Mutations in a minibinder against 7,8-dihydroneopterin aldolase

The target is 7,8-dihydroneopterin aldolase from an Actinomycetes bacterium.

Target sequence: MIPPGRREGGPEEGASGEDGMGISGRISITGLRAFAYHGCTPQEKERGQNFLVDLELEYDISAAAREDRLEKAVDYDRLAASVRELVIRERYDLIETLAERIARHVLDATPASWVRVKVRKPEAPLSCEVAEVAVELTLRRHG

Starting binder sequence: RRRRRRRREREREREFYYVRNLLINLLFNDEFDEERAELAIERLFELEGPEQAQRILGEILDRAKKHNPKDDKKHEKFEKLVKKFLKKNDDDDQ

Co-folded model of the target and the binder:
């Protein structure tokens, strides 16, 4: 006969707070579009262009999945909106700087352990025929 | 004093670019949000004054008509908002 309270004890004995058996979730947001004036060239600074931002981040989804509650998960709609706002509000010469700024924002705004950010310039005017220019970086939380 | 003035000048310049970027995105890439457009237009008038704001808003609208030529209703709503602020500023100057 299993006592009524026995079930809550079983999952906890092995996890010690789920340290060794957490469930990692991954969120991808692709093609976040914003017009802005990032760039080094006079043409970019004067005329602007559309940017596309891709995000990929990973976080422990154990609580959200276990409880089926939105407040325990990353709100990807709110995150996308805030990243887009950052791209529109700020201005940088190097898209590497923009990408790092976005990555830091995502880590500050979410419990993600890491984020990968790609900033794409699909309309960049280059002397060579290319589909787009992009910068991609990954920022990991320490501690 | 000179460092403070340069900092305030950079902050004003950044705010101008932000407001202009917001307006361009509202016309190019977004569903038209009349409330957001109105607030941004108002802020542009505060930053640049009526003559410069009218010129900048006209250039933005011209670019939008070229970029999205079939979006007449959005362009008409934007133009109506701009005229509302031009009329408001004329009444205040009397």
């Amino acid at each position: 006969m299993i006592p009524p309270g026995r079930r809550e004890g079983g999952p906890e004995e092995g996890a010690s707070g789920e340290d060794g058996m957490g469930i990692s979730g991954r969120i991808s947001i692709t093609g976040l579009r914003a017009f802005a004036y990032h760039g080094c060239t006079p043409q970019e600074k004067e005329r602007g262009q559309n940017f596309l931002v891709d995000l990929e981040l990973e976080y422990d989804i154990s609580a959200a999945a276990r409880e089926d509650r939105l407040e325990k998960a990353v709100d990807y709609d709110r995150l996308a909106a805030s990243v887009r706002e950052l791209v529109i509000r700020e201005r940088y010469d190097l898209i590497e700087t923009l990408a790092e700024r976005i990555a830091r924002h995502v880590l500050d705004a979410t419990p993600a352990s890491w984020v990968r950010v790609k900033v794409r310039k699909p309309e960049a005017p280059l002397s060579c025929e290319v589909a787009e220019v992009a910068v991609e970086l990954t920022l990991r939380r320490h501690g | 004093r000179r460092r403070r003035r340069r900092r305030r000048e950079r902050e004003r310049e950044r705010e101008f670019y932000y407001v202009r970027n917001l307006l361009i995105n509202l016309l190019f890439n977004d569903e038209f949000d009349e409330e957001r457009a109105e607030l941004a237009i108002e802020r542009l008038f505060e930053l640049e004054g009526p003559e410069q704001a009218q010129r900048i808003l006209g250039e933005i609208l011209d670019r939008a008509k070229k970029h999205n030529p079939k979006d007449d209703k959005k362009h008409e709503k934007f133009e109506k908002l701009v005229k509302k602020f031009l009329k408001k500023n004329d009444d205040d100057d009397q």

All structures and binding outcomes described here are computational predictions, not measurements.

The first variant carries N29F, in the binder's first helix, and is predicted to bind worse than the starting design. Asn29 hydrogen bonds to the target's Arg33 and Asn50, which a phenylalanine side chain cannot do. That loss may matter, but the variant cannot be placed reliably on the target, so its contacts are unknown.

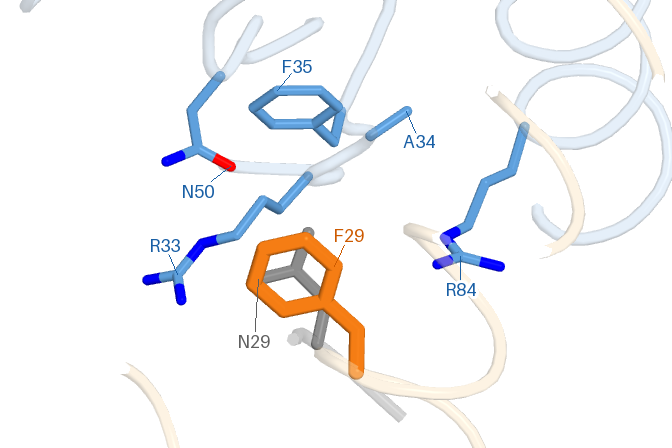
N29F, with the old side chain in gray, the new one in orange, and target residues including Arg33 and Asn50 in blue. Throughout, dashed lines are the polar contacts of just the one model drawn; a bond that most other predictions lack is treated as absent in the text.

R63N, in the third helix, leaves computed binding about the same. Arg63 rests against the target's Phe35 and hydrogen bonds to the backbone of its Arg47, while Asn63 bonds to both backbone and side chain of Arg47. The binder shifts, so that its Asn29 gains contacts with target Phe35 and Arg84 as its Tyr18 leaves Glu85, Ile88 and Arg89. These changes may cancel out, and the starting sequence remains the working design.

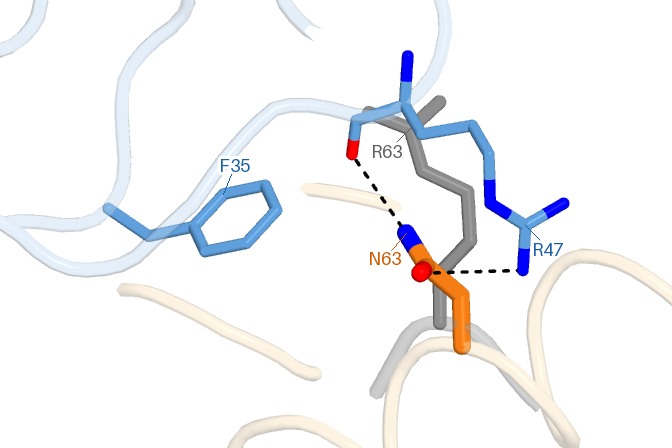
R63N near target Phe35 and Arg47, with the old binder superimposed on the new pose.

R14D, in the first helix, is predicted to stabilize the complex. Arg14 only grazes the target's Arg89, whereas Asp14 forms a salt bridge with its Arg91. The gain plausibly comes from presenting a negative charge to a positive patch. This variant becomes the working design.

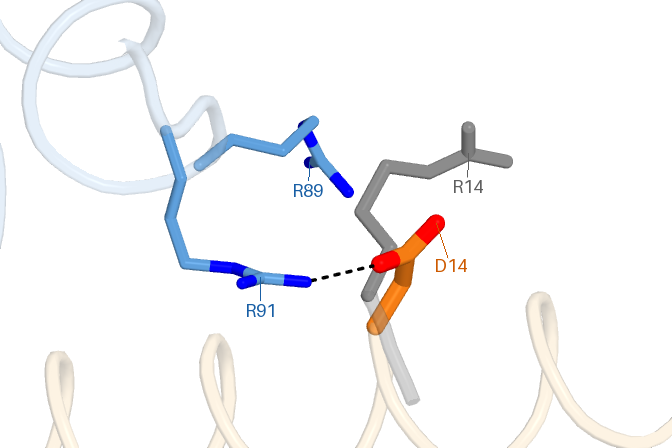
R14D beside target Arg89 and Arg91.

With R20G, also in the first helix, computed binding goes down sharply. Arg20 lies against the target's Tyr37, and no dependable arrangement emerges for the variant. Glycine removes that side chain and tends to loosen helices, and either effect could be responsible.

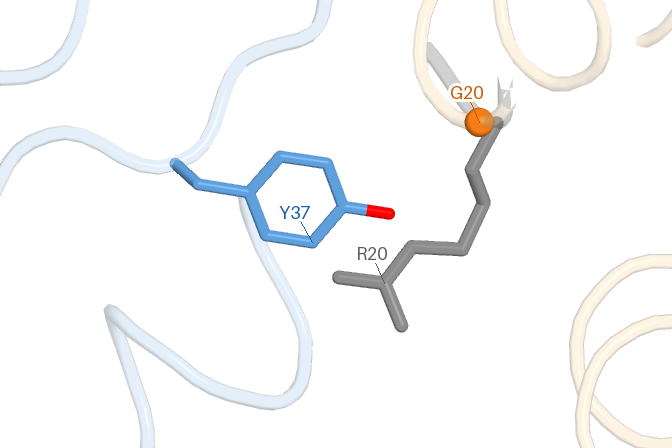
R20G beside target Tyr37.

N25S, further along that helix, is expected to reduce affinity greatly. Asn25 hydrogen bonds to the target's Phe35 backbone and to Arg84, while fitting against Phe35 and Ile88. The variant's placement is uncertain, but serine is probably too short to span these partners.

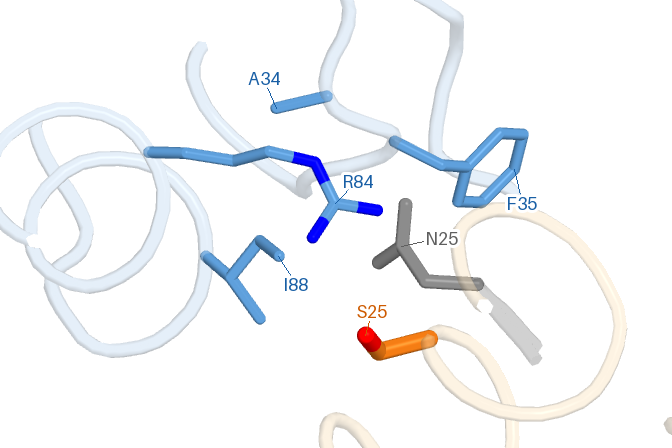
N25S among target Phe35, Arg84 and Ile88.

N21A, in the first helix, outperforms the working design in silico by a wide margin. Asn21 touches the target's Tyr37 and Ile88 and hydrogen bonds to the Ile88 backbone; Ala21 keeps only the Tyr37 contact. Elsewhere, binder Glu13 now meets target Arg91, binder Tyr17 meets Tyr37, and binder Arg20 bonds to the backbone of target Glu46, although binder Ile24 leaves Tyr37. A small, helix-favoring residue may let the whole helix settle more comfortably. N21A joins R14D in the working design.

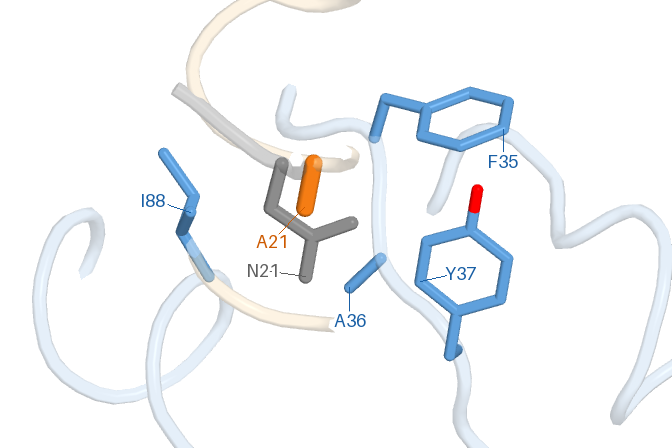
N21A among target Phe35, Tyr37 and Ile88.

N29F, tried again on this new background, makes little difference to computed binding. The hydrogen bonds to target Arg33 and Asn50 give way to ring contacts with Arg33, Ala34 and Asn50, while binder Tyr18 and Phe28 lose their packing against target Glu85 and Phe35, respectively. The new contacts may offset the losses here, although the same mutation fared worse earlier. It is not kept.

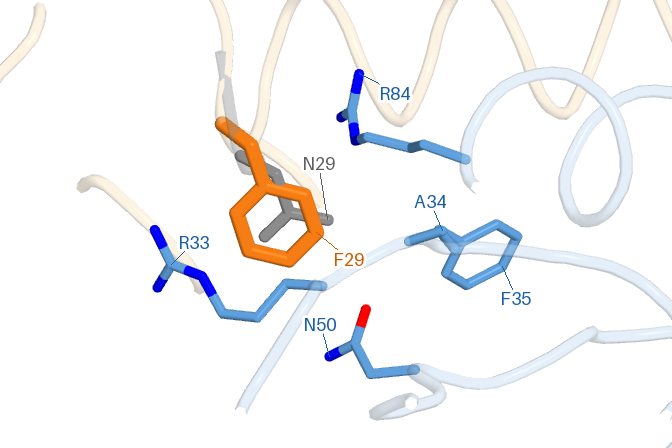
N29F beside target Arg33, Ala34 and Asn50.

Repeating R63N gives a variant predicted to bind far worse, with no trustworthy placement. In the working design, Arg63 lies against target Phe35 and Arg47 and bonds to the Arg47 backbone, despite their like charges. Perhaps the shift that accommodated asparagine earlier no longer suits the altered first helix.

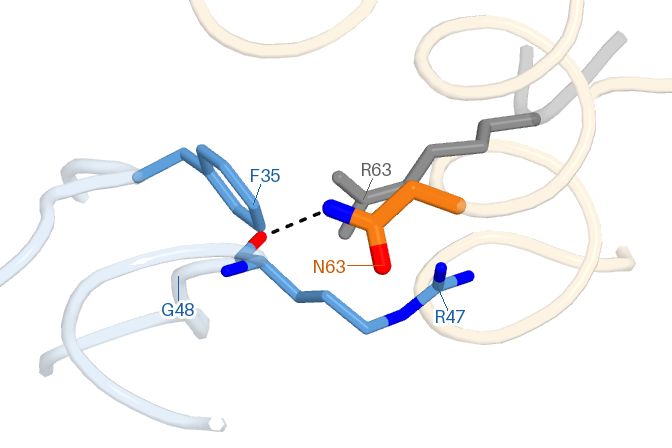
R63N beside target Phe35, Arg47 and Gly48.

Y18Q, in the first helix, is predicted to destabilize the complex. Tyr18 spreads across target Glu85, Ile88 and Arg89, hydrogen bonding to both charged residues. Gln18 reaches only Arg89, touching it and bonding to its backbone, and binder Glu13 stops packing against target Arg91. The broad aromatic ring seems to cover this target helix better than a slender amide.

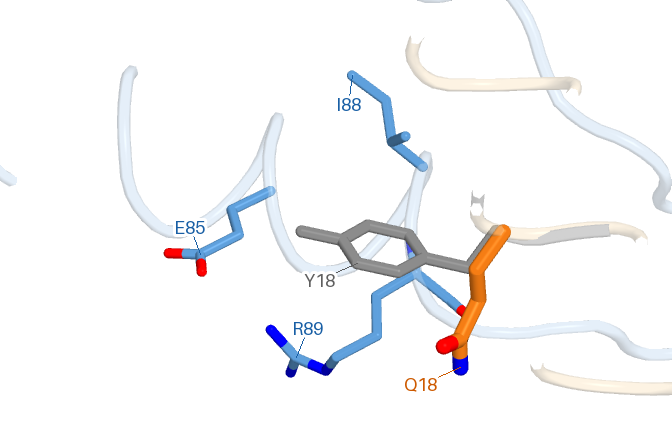
Y18Q against target Glu85, Ile88 and Arg89.

After F28L, late in the first helix, computed binding is essentially unchanged. Phe28 leans on the target's Phe35, while Leu28 merely brushes its Asn50. The contact between the rings appears dispensable, but the working design keeps Phe28.

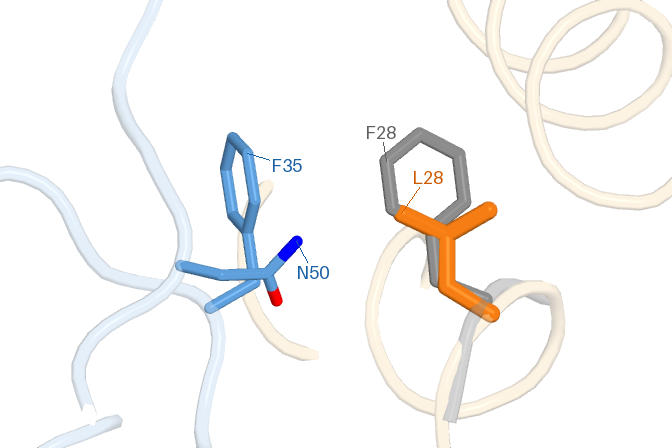
F28L near target Phe35 and Asn50.

H67K, in the third helix, performs on a par with the working design in silico and is set aside. Histidine and lysine alike make only glancing contact with target Asn50, which suggests a peripheral position.

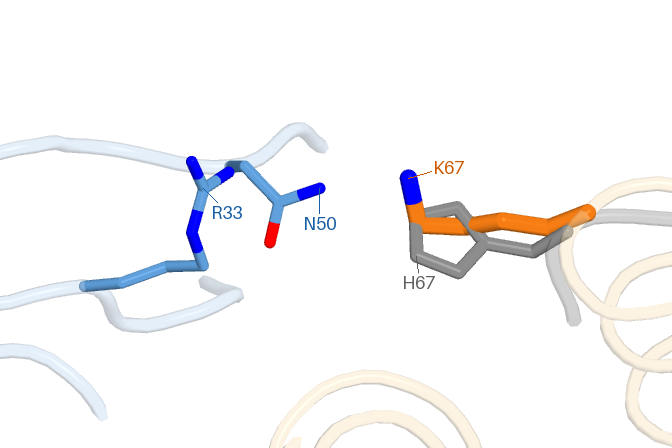
H67K near target Arg33 and Asn50.

D14K is expected to reduce affinity severely. It removes the acid that pairs with target Arg91, and the variant finds no convincing binding mode. Charge repulsion is a likely contributor, consistent with aspartate also being preferred over the original arginine.

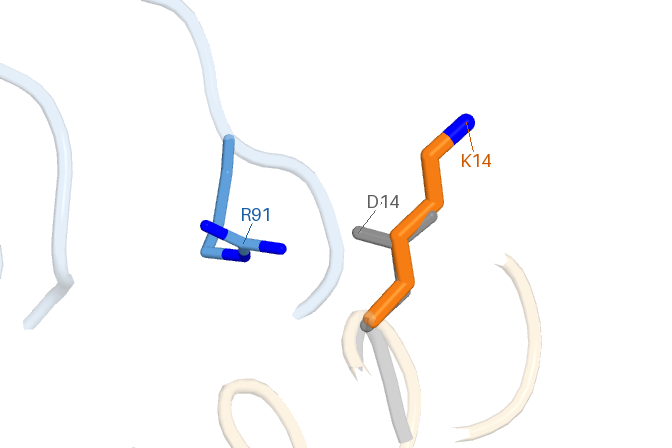
D14K beside target Arg91, with the variant superimposed on the working design's pose.

E59I, in the third helix, has no appreciable effect on predicted affinity and is not carried forward. Neither side chain makes lasting contact with the target, which probably explains why losing the charge is tolerated.

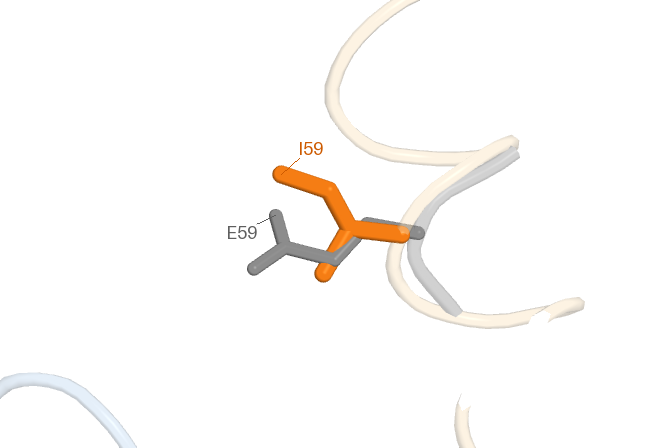
E59I, with no target residue near enough to be drawn.

R63F underperforms the working design in silico. Phe63 keeps none of arginine's hold on target Phe35 and Arg47. Binder Arg20 also loses its bond to the target's Glu46 backbone, and binder Phe28 parts from Phe35. A rigid, nonpolar ring apparently cannot replace a long side chain that donates hydrogen bonds.

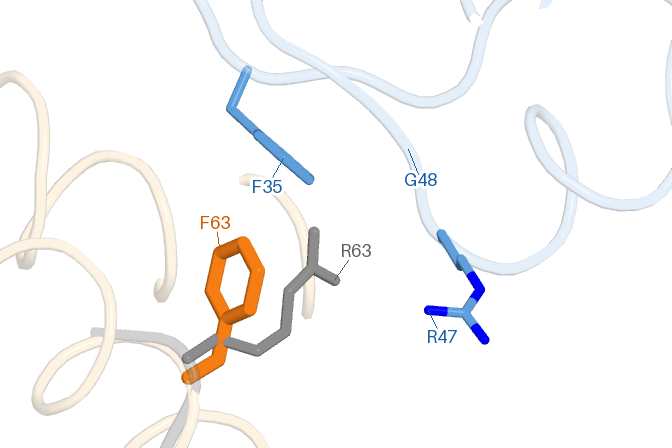
R63F beside target Phe35, Arg47 and Gly48.

With Y17S, in the first helix, computed binding holds roughly steady. Tyr17 touches target Tyr37 and Arg91, and Ser17 retains only Tyr37. The binder's Glu13 and Tyr18 lose some packing, but its Arg10 now meets Arg91 and bonds to that residue's backbone, possibly compensating. The working design retains tyrosine.

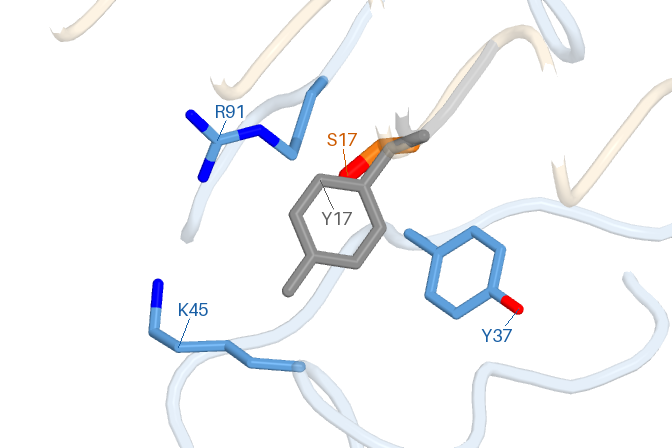
Y17S near target Tyr37, Lys45 and Arg91.

A21V is predicted to destabilize the complex greatly. Ala21 sits against target Tyr37, while the valine variant cannot be positioned with confidence. Size alone is an unlikely cause, since asparagine was accommodated here. Valine branches close to the backbone, which may crowd the interface or disfavor the helix.

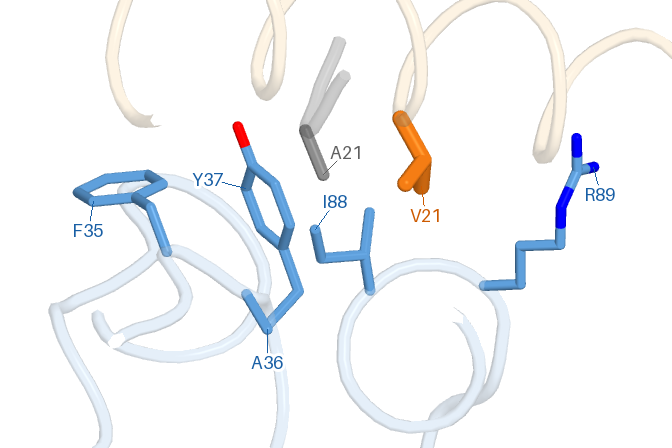
A21V among target Phe35, Tyr37 and Ile88.

D30P, in the loop after the first helix, is predicted to bind worse. Asp30 forms a salt bridge with target Arg84, whereas Pro30 has no persistent partner. Binder Asn25 also loses its hydrogen bond to Arg84, and the binder's Glu13 and Tyr18 lose some packing. The aspartate may help hold Arg84 in place, though proline could also distort the loop.

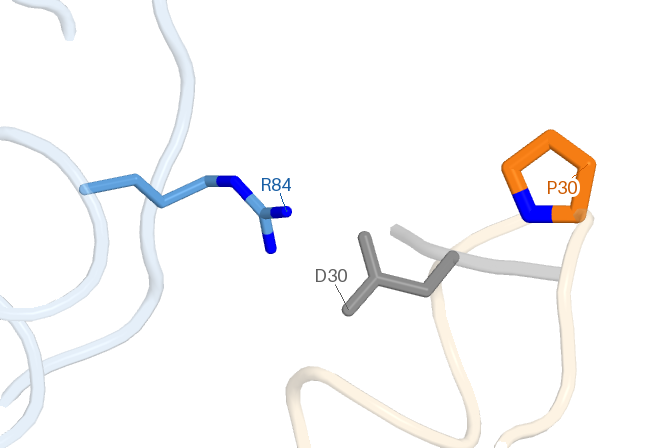
D30P beside target Arg84.

R20E sends computed binding down steeply, leaving no reliable model of the complex. Arg20 lies along target Tyr37 and hydrogen bonds both to it and to the backbone of target Glu46. Glutamate is shorter and cannot donate such bonds. Taken with R20G, this suggests a need for arginine's reach and polar tip.

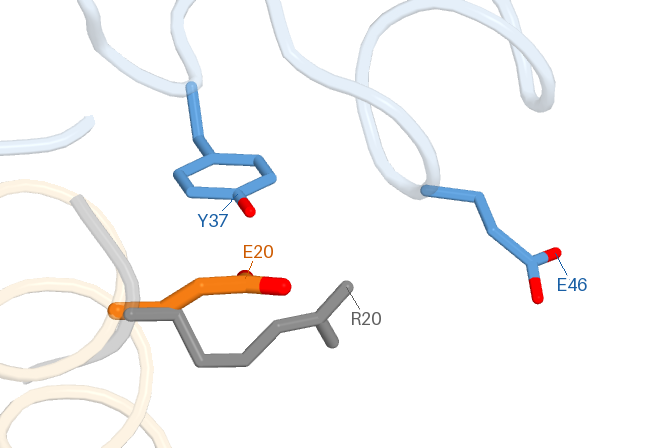
R20E near target Tyr37 and Glu46, with the variant superimposed on the working design's pose.

F28I is predicted to bind about as well as the working design and is not adopted. Where Phe28 rests on target Phe35, Ile28 only skims Phe35 and Asn50, and binder Glu13 loses its packing against target Arg91. As with leucine, an aromatic ring seems unnecessary here.

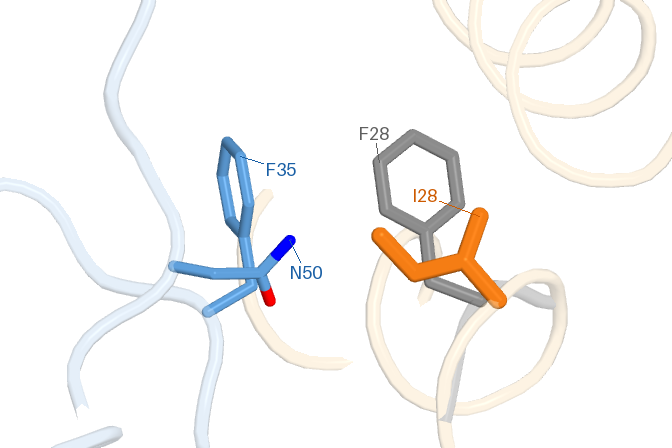
F28I near target Phe35 and Asn50.

The best design overall carries R14D and N21A and is predicted to bind far better than the starting design, with a confidently modelled interface.

Final binder sequence: RRRRRRRREREREDEFYYVRALLINLLFNDEFDEERAELAIERLFELEGPEQAQRILGEILDRAKKHNPKDDKKHEKFEKLVKKFLKKNDDDDQ

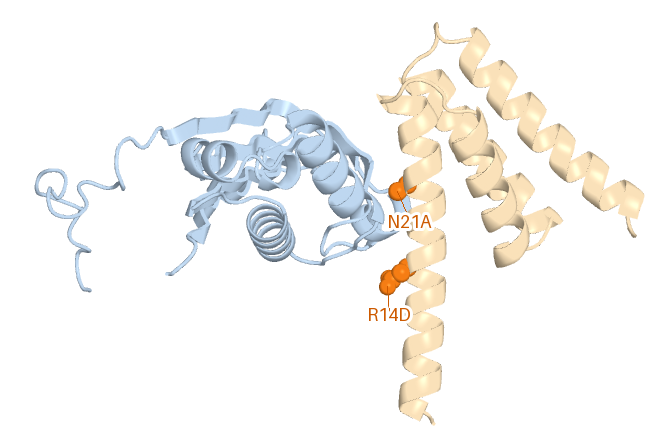
The final complex, with the target in pale blue, the binder in pale orange, and the R14D and N21A side chains as orange spheres.

Against this target, the predictions favor a binder whose first helix lies across the target's Phe35, Tyr37 and Ile88, with acidic residues meeting the flanking arginines. Binder Asp14, supported by Glu13, pairs with target Arg91, and binder Asp30 pairs with target Arg84. Between them, the binder does best with a broad aromatic Tyr18 against target Glu85, Ile88 and Arg89, a long, hydrogen-bonding Arg20 at target Tyr37 and Glu46, a small Ala21, and an Asn25 amide linking the target's Phe35 backbone to Arg84. From the third helix, Arg63 is preferred for reaching target Phe35 and Arg47.

The predictions disfavor a positive charge at binder position 14, glutamine at 18, glycine or glutamate at 20, valine at 21, serine at 25, proline at 30 and phenylalanine at 63. Phenylalanine at 29 and asparagine at 63 are each tolerated in one background and costly in another, so the original residues are the safer choices. Positions 17, 28, 59 and 67 accept the substitutions tried, with no predicted gain.